An antibody Fv against a DUF1876 domain-containing protein from Catenulispora

Target sequence: MQHVREWPIRLYFFEEDGQTQARVWLKPGATALEAVGEALCEPTDFDVPEIGDEVAAGRALVALGTKLLRSGEADVADLRGAPVHIDP

Starting Fv: VH: QVQLQESGPGLVKPSETLSVTCTVSGGSIEEDYHIWGWIRQPPGKGLEWIGSIFQSGLFSYNPSLKSRVTISVDTSKNQFSLKLSSVTAADTAVYYCARIDLERDDGGGRLRETWKIHWGQGTLVTVSS VL: DIQMTQSPSTLSASVGDSVTITCRASQSLRGSRAWYQQKPGKAPKLLIYKTTTRASGVPSRFSGSGSGTEFTLTISSLQPDDFATYYCQQRRFHIITFGQGTKLEIK

Computed backbone of the complex, before any changes:
């Protein structure tokens, strides 16, 4: 028998004045995790919204991944009574 | 139409935790595309944003209050609440809850905040011995 | 942190006058700019959003303008109902900053 688990991830893009903030939200159980990534235009940058979305989302997802690893480290440490570190 | 109603303790002693609850009617707090927030006004003074929440997650806080503020949601009661710890007389204010609506961009799925802030009626909380 | 400074803090005027209230931000204004009217014991009422757009039901004697670090509310031909306190607001993403208020009093 094969077991499949799903975690819904929601990624929201907020846009103001050519700048993009991506927010990612994940609730794998009772505890929700969220992270933010931003794409800030410099005065000389091209203002292409799709590029801003990719950069902001990438930053948000990396931050979320880091939070998941730190949560896993905390959970393992609690079970084993000693600190652990989990690399990507 | 959505309606917001605050309920609070009226009086809180210094160093204790101030707690105010916003009850939502005419809409659901579980609906997508809304930001739920708290704003206060000390008597005779200006408006001060406290913080907001989106999708039951913490969204943003006023930096000057960040260490003392907790915003939470109770979906079963259609409510969200503010807790402000370690209060002093400076925290005496009318507390307003608010809803900010979001619009989804048709072509891109991006969210933009509208300018429609739905304000509650306000509840005075006094911090005094 | 963006600081918002309104001027003047108190403004005395007569019915029929025109007045201007100015809000200045400590940094360039990115994001939406708005004006609110508040009467004692009531929640603020939105007057102007997106710098220049009147909210539904707001009389045309209320107008907004501005760019850069400054924006203004102008009230032409003051009516008795216009004597209240006015607040500017800036919102950037989900951070809301209010000015300290301008009390408009009858002369």
């Amino acid at each position: 028998m094969q077991h499949v688990r799903e975690w819904p991830i929601r990624l929201y893009f907020f846009e103001e004045d050519g700048q993009t903030q991506a927010r990612v939200w994940l609730k794998p159980g009772a505890t929700a995790l969220e992270a933010v990534g931003e794409a800030l235009c410099e005065p000389t940058d091209f203002d292409v919204p799709e590029i801003g979305d990719e950069v902001a989302a990438g930053r948000a997802l990396v931050a979320l991944g880091t939070k998941l690893l730190r949560s896993g480290e905390a959970d393992v440490a609690d079970l084993r009574g000693a600190p652990v570190h989990i690399d990507p | 139409q959505v309606q917001l109603q605050e309920s609070g303790p009226g009086l809180v002693k210094p160093s204790e935790t101030l707690s105010v609850t916003c009850t939502v009617s005419g809409g659901s707090i579980e609906e997508d595309y809304h930001i739920w927030g708290w704003i206060r006004q000390p008597p005779g003074k200006g408006l001060e944003w406290i913080g907001s929440i989106f999708q039951s997650g913490l969204f943003s806080y006023n930096p000057s209050l960040k260490s003392r503020v907790t915003i939470s949601v109770d979906t079963s009661k259609n409510q969200f609440s503010l807790k402000l710890s370690s209060v002093t007389a400076a925290d005496t204010a009318v507390y307003y809850c608010a809803r900010i609506d979001l619009e989804r961009d048709d072509g891109g799925g991006r969210l933009r905040e509208t300018w429609k802030i739905h304000w509650g009626q306000g509840t005075l909380v006094t911090v005094s011995s | 942190d963006i600081q918002m400074t309104q001027s003047p803090s108190t403004l005395s005027a007569s019915v029929g006058d025109s007045v201007t209230i100015t809000c200045r931000a400590s940094q360039s204004l990115r994001g939406s700019r708005a004006w609110y009217q508040q009467k004692p014991g009531k929640a603020p009422k939105l007057l102007i959003y997106k710098t220049t757009t009147r909210a539904s039901g707001v009389p045309s004697r209320f107008s907004g303008s501005g760019s850069g670090t400054e924006f203004t509310l102008t009230i032409s031909s003051l009516q008795p109902d216009d004597f209240a306190t006015y607040y500017c607001q800036q919102r950037r993403f989900h951070i809301i900053t209010f000015g300290q208020g301008t009390k408009l009093e009858i002369k």

The site on this DUF1876 protein lies mostly on strands. It combines an aromatic patch (Tyr12, Phe14, Trp25), bordered by Arg10 and Arg23, with an acidic region comprising Glu15, Glu16, loop residue Asp47 and helix residue Asp53. Initially, CDR-H2 meets Tyr12 and Phe14, CDR-H3 pairs with the Phe13 backbone and offers arginines to Glu15 and Asp53, and CDR-L3 covers Phe14 through Glu16.

Binder residues carry H: or L: for the heavy or light chain, numbered sequentially along each; unprefixed residues are the target's. All structures and binding effects here are computed, not measured, and may be mistaken.

The first mutant combines H:p.Arg110Leu, L:p.Arg30Tyr and L:p.Arg91Asn, and is a poorer predicted binder than the parent, meaning the best design so far. In the parent, H:Arg110 forms a salt bridge with Asp53, L:Arg30 rests on Gln19 and L:Arg91 grazes Glu16. The mutant cannot be placed reliably. Removing positive charge beside an acidic surface plausibly hurts, but no single change can be blamed.

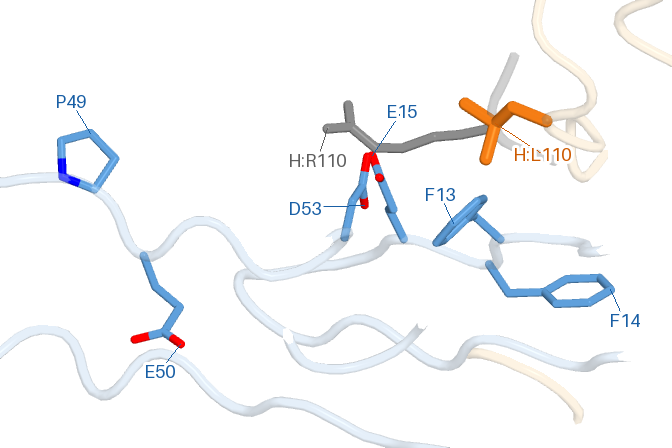
H:p.Arg110Leu near Glu15, Pro49 and Asp53, with the old side chain gray, the new one orange and target residues blue. Here and below, any dashes link polar atoms that lie close in one sampled model; some don't hold up in repeat predictions, and the text doesn't count them.

H:p.Phe54Leu is predicted to impair binding. The original CDR-H2 ring lies against Tyr12 and Phe14, and with leucine no dependable pose emerges. Hydrophobicity alone seems insufficient here; the broad aromatic face probably matters.

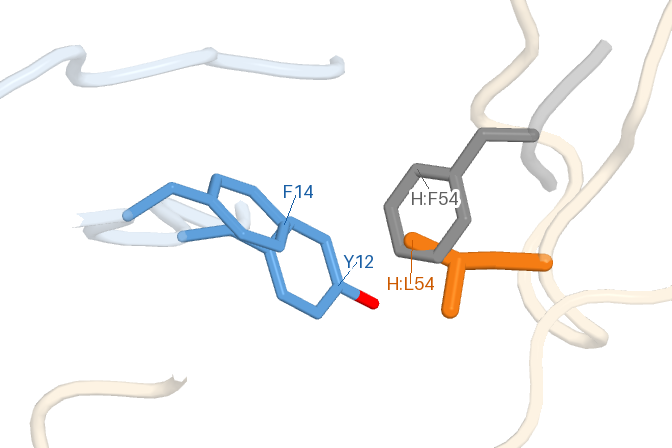
H:p.Phe54Leu beside Tyr12 and Phe14.

L:p.Arg30Gly leaves predicted binding about the same. Packing against Gln19 gives way to a glancing contact with Asp17, so this CDR-L1 arginine looks dispensable. The starting design remains the parent.

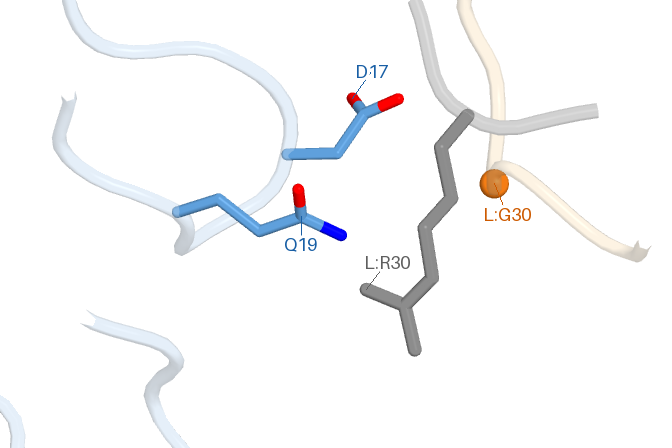
L:p.Arg30Gly beside Asp17 and Gln19.

H:p.Gly108Thr is predicted to improve binding and is carried forward. Neither residue touches the target consistently, so contacts do not explain the gain. Threonine may restrict the flexibility of CDR-H3.

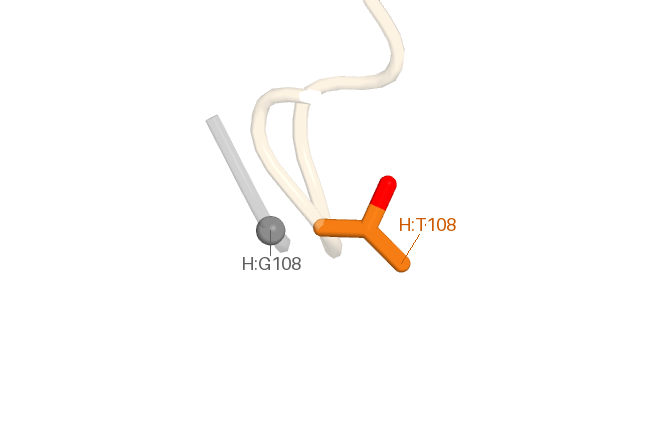
H:p.Gly108Thr, with no target residue near enough to draw.

Together, L:p.Gly31Glu and L:p.Phe93Asn make little difference to predicted binding and are not kept. L:Glu31 stays peripheral, near Asp17. L:Asn93 preserves the backbone hydrogen bond with Glu16 but gives up the ring's packing on Phe14, Gln19, Gln21 and their neighbours. Meanwhile H:Phe59 gains packing and H:Leu58 loses some, so the even result may conceal offsetting effects.

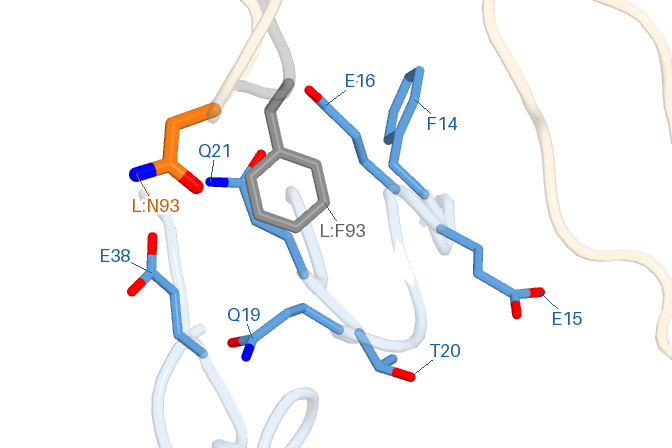
L:p.Phe93Asn among Phe14, Glu16, Gln19 and Gln21.

H:p.Leu111Tyr is also neutral for predicted binding, and leucine stays. Both residues lean on Phe14 and make main-chain hydrogen bonds with Phe13 and Glu15. This position appears to work largely through its backbone.

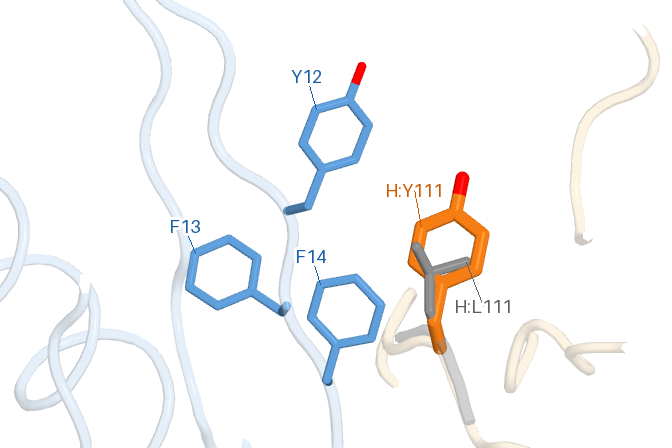
H:p.Leu111Tyr beside Tyr12, Phe13 and Phe14.

Pairing H:p.Phe59Thr with H:p.Lys116Phe gives a poorer predicted binder, which is dropped. In the parent, H:Phe59 makes backbone hydrogen bonds with Arg23 and Glu34, while H:Lys116 has no lasting contact. The mutant's pose is too uncertain to interpret, and this comparison cannot separate the changes.

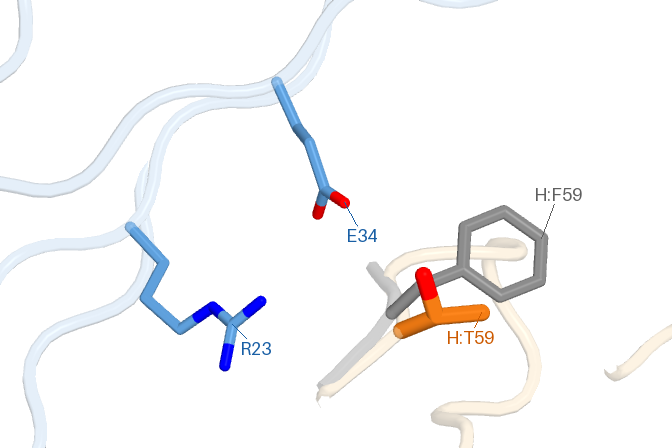
H:p.Phe59Thr near Arg23 and Glu34, with the mutant overlaid on the parent's pose.

With L:p.His94Phe, predicted binding is essentially unchanged, and the parent stands. Phenylalanine keeps the contact with Phe14 but loses histidine's packing and hydrogen bond with Arg23, which therefore seem inessential here.

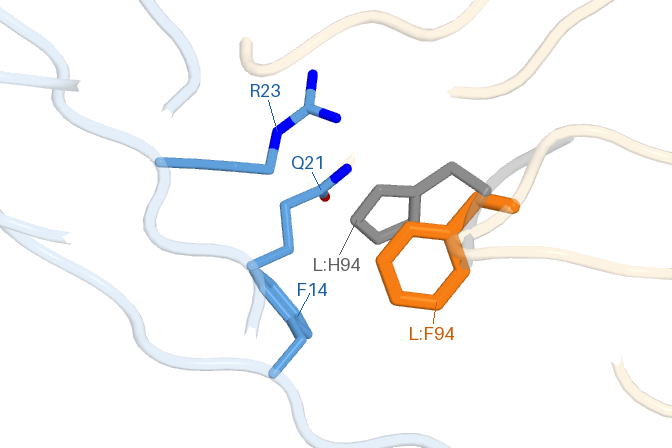
L:p.His94Phe beside Phe14, Gln21 and Arg23.

H:p.Gly57Ile is predicted to improve binding greatly, and this mutant becomes the parent. Glycine only skims Trp25 and Glu34, whereas isoleucine settles against Arg10 and Trp25. The likely benefit is nonpolar bulk covering the indole and the arginine's aliphatic stem. Elsewhere, H:Glu113 gains a main-chain hydrogen bond with Glu15 but approaches the like-charged Glu16, H:Arg110 loses a hydrogen bond to the Pro49 backbone, and L:His94 stops packing against Arg23.

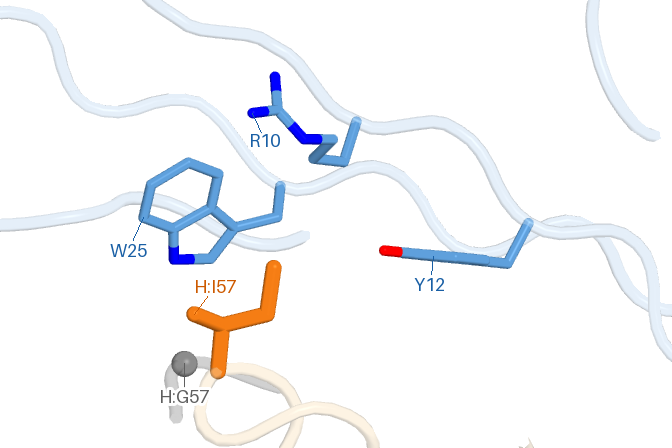
H:p.Gly57Ile beside Arg10, Tyr12 and Trp25.

H:p.Phe59Thr alone has no clear effect on predicted binding and is not retained. The backbone hydrogen bond with Arg23 survives, and L:His94 regains its packing there. This points toward H:p.Lys116Phe as the trouble in the earlier pair, although the parent has since changed.

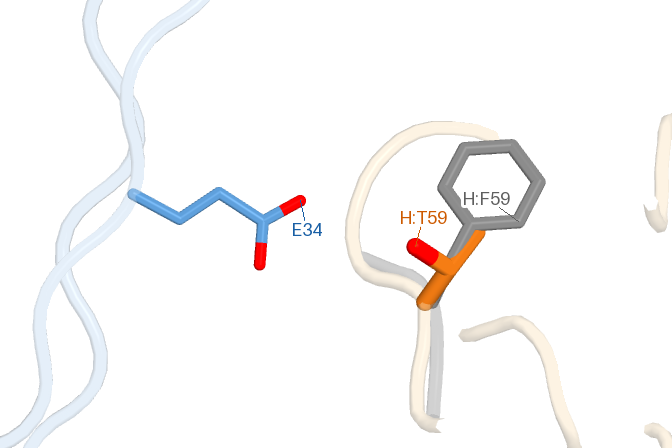
H:p.Phe59Thr beside Glu34.

The combination of H:p.Tyr33Ile, H:p.Arg110Ser and H:p.Glu113Lys is predicted to impair binding and is discarded. Serine cannot reproduce the salt bridges from H:Arg110 to Glu15 and Asp53, or its hydrogen bond to Thr20. H:Lys113 removes the like-charge pairing with Glu16 but loses the main-chain bond to Glu15. H:Ile33 gives up a faint contact with Tyr12, and H:Leu102 comes off Phe14. The missing arginine is a likely cause, though it is not isolated.

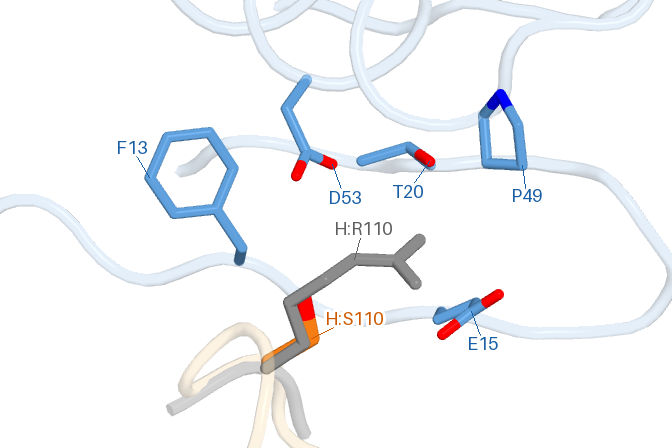
H:p.Arg110Ser among Glu15, Thr20, Pro49 and Asp53.

H:p.Ile57Met with H:p.Asp105Ser yields a better predicted binder, and both are carried forward. The longer, flexible methionine keeps Arg10 and Trp25 and also reaches Tyr12. H:Ser105 hydrogen-bonds to Glu15, where aspartate made no stable contact and may have been repelled. H:Thr108 now engages Glu15 and Pro49, and H:Phe59 gains a backbone bond with Glu34, while H:Glu113 loses its bond with Glu15. Either change, or both, could account for the gain.

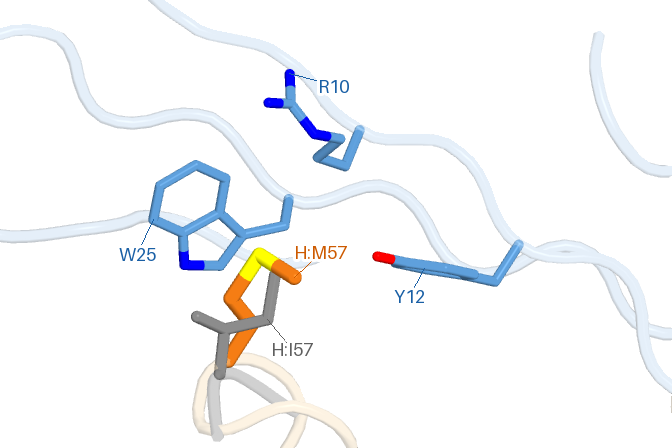
H:p.Ile57Met beside Arg10, Tyr12 and Trp25.

The mutant carrying H:p.Phe59Thr, H:p.Gly107Arg and L:p.His94Phe is a better predicted binder and becomes the parent. H:Thr59 keeps the backbone bonds and adds a hydrogen bond to Glu34. H:Arg107 forms a salt bridge with Asp47 from a previously unengaged position, and L:Phe94 lies against Arg23 as well as Phe14. The bond from H:Ser105 to Glu15 is lost. Since the threonine and phenylalanine were each neutral in earlier parents, the arginine is a tempting explanation, but it is never tested alone.

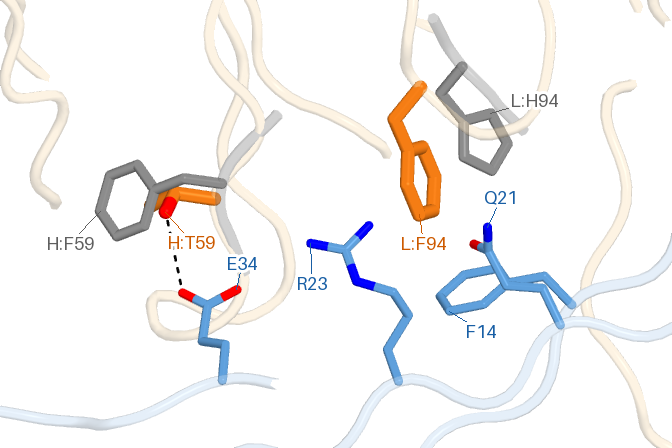
H:p.Phe59Thr and L:p.His94Phe with Phe14, Gln21, Arg23 and Glu34.

H:p.Arg110His is predicted to impair binding, so arginine stays. Histidine keeps much of the packing, but the salt bridges to Glu15 and Asp53 become ordinary hydrogen bonds. The contacts with Pro49 and the hydrogen bond to Thr20 disappear, and H:Leu102 again leaves Phe14. This single change suggests that the site needs arginine's reach and charge, consistent with the mutants containing leucine or serine here.

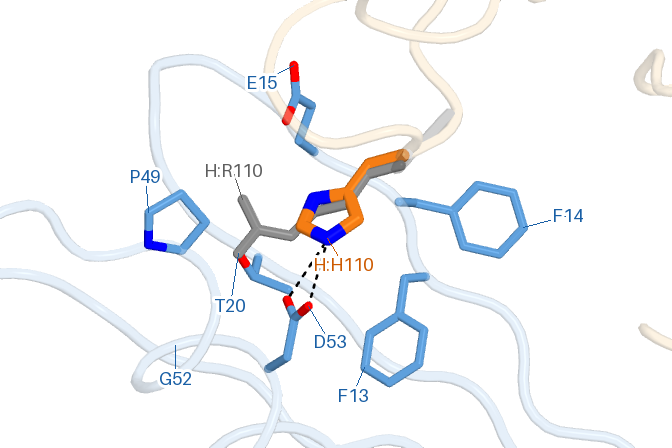
H:p.Arg110His among Glu15, Thr20, Pro49 and Asp53.

Combining H:p.Met57Phe, H:p.Leu111Ala and L:p.Ser32Tyr gives a far poorer predicted binder, and none is kept. Locally little seems lost: H:Phe57 and H:Ala111 retain their predecessors' partners, L:Tyr32 turns a slight touch on Glu16 into packing, and CDR-L1 gains contacts with Asp17 and Gln19. However, H:Leu58 leaves Phe14, and H:Thr59 loses its bonds with Glu34. A rigid ring might displace CDR-H2, or alanine might cover Phe14 too thinly, but the contacts do not clearly explain so large a drop.

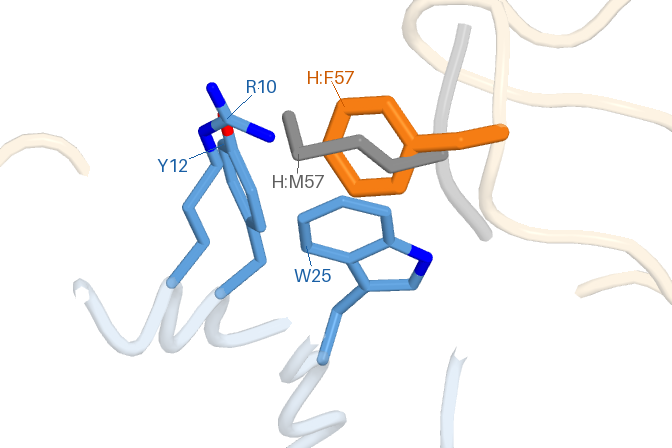
H:p.Met57Phe beside Arg10, Tyr12 and Trp25.

The best design overall carries H:p.Gly57Met, H:p.Phe59Thr, H:p.Asp105Ser, H:p.Gly107Arg, H:p.Gly108Thr and L:p.His94Phe. It is a far better predicted binder than the start, with a confidently modelled interface.

Final Fv: VH: QVQLQESGPGLVKPSETLSVTCTVSGGSIEEDYHIWGWIRQPPGKGLEWIGSIFQSMLTSYNPSLKSRVTISVDTSKNQFSLKLSSVTAADTAVYYCARIDLERSDRTGRLRETWKIHWGQGTLVTVSS VL: DIQMTQSPSTLSASVGDSVTITCRASQSLRGSRAWYQQKPGKAPKLLIYKTTTRASGVPSRFSGSGSGTEFTLTISSLQPDDFATYYCQQRRFFIITFGQGTKLEIK

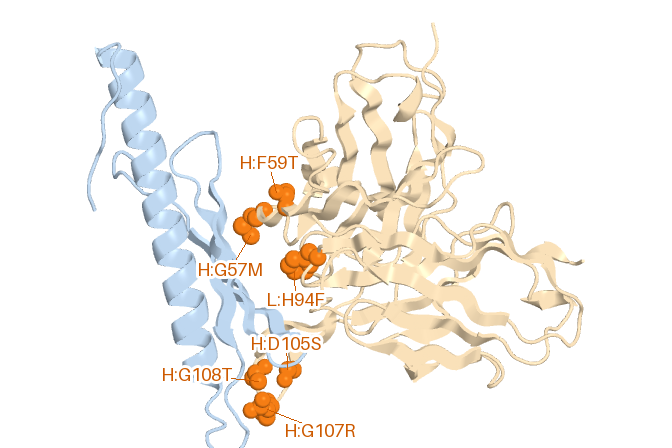
The final complex, with the target pale blue, the binder pale orange and side chains that differ from the start as orange spheres.

Over the aromatic patch, the predictions favor a ring at H:54 and an aliphatic side chain, isoleucine or methionine, at H:57, with H:Leu58 packing alongside. In the acidic region they favor arginine at H:110, spanning Glu15 and Asp53, next to the backbone pairing of H:111, where leucine or tyrosine serves. Threonine at H:108 helps on its own, while H:Ser105 and H:Arg107 are supported only in combination. H:59, L:30 and L:94 appear more tolerant.

The predictions argue against replacing H:Phe54 with leucine or H:Arg110 with a shorter, neutral residue. More tentatively, because these changes are seen only alongside others, they caution against phenylalanine at H:57 or H:116, alanine at H:111 and tyrosine at L:32.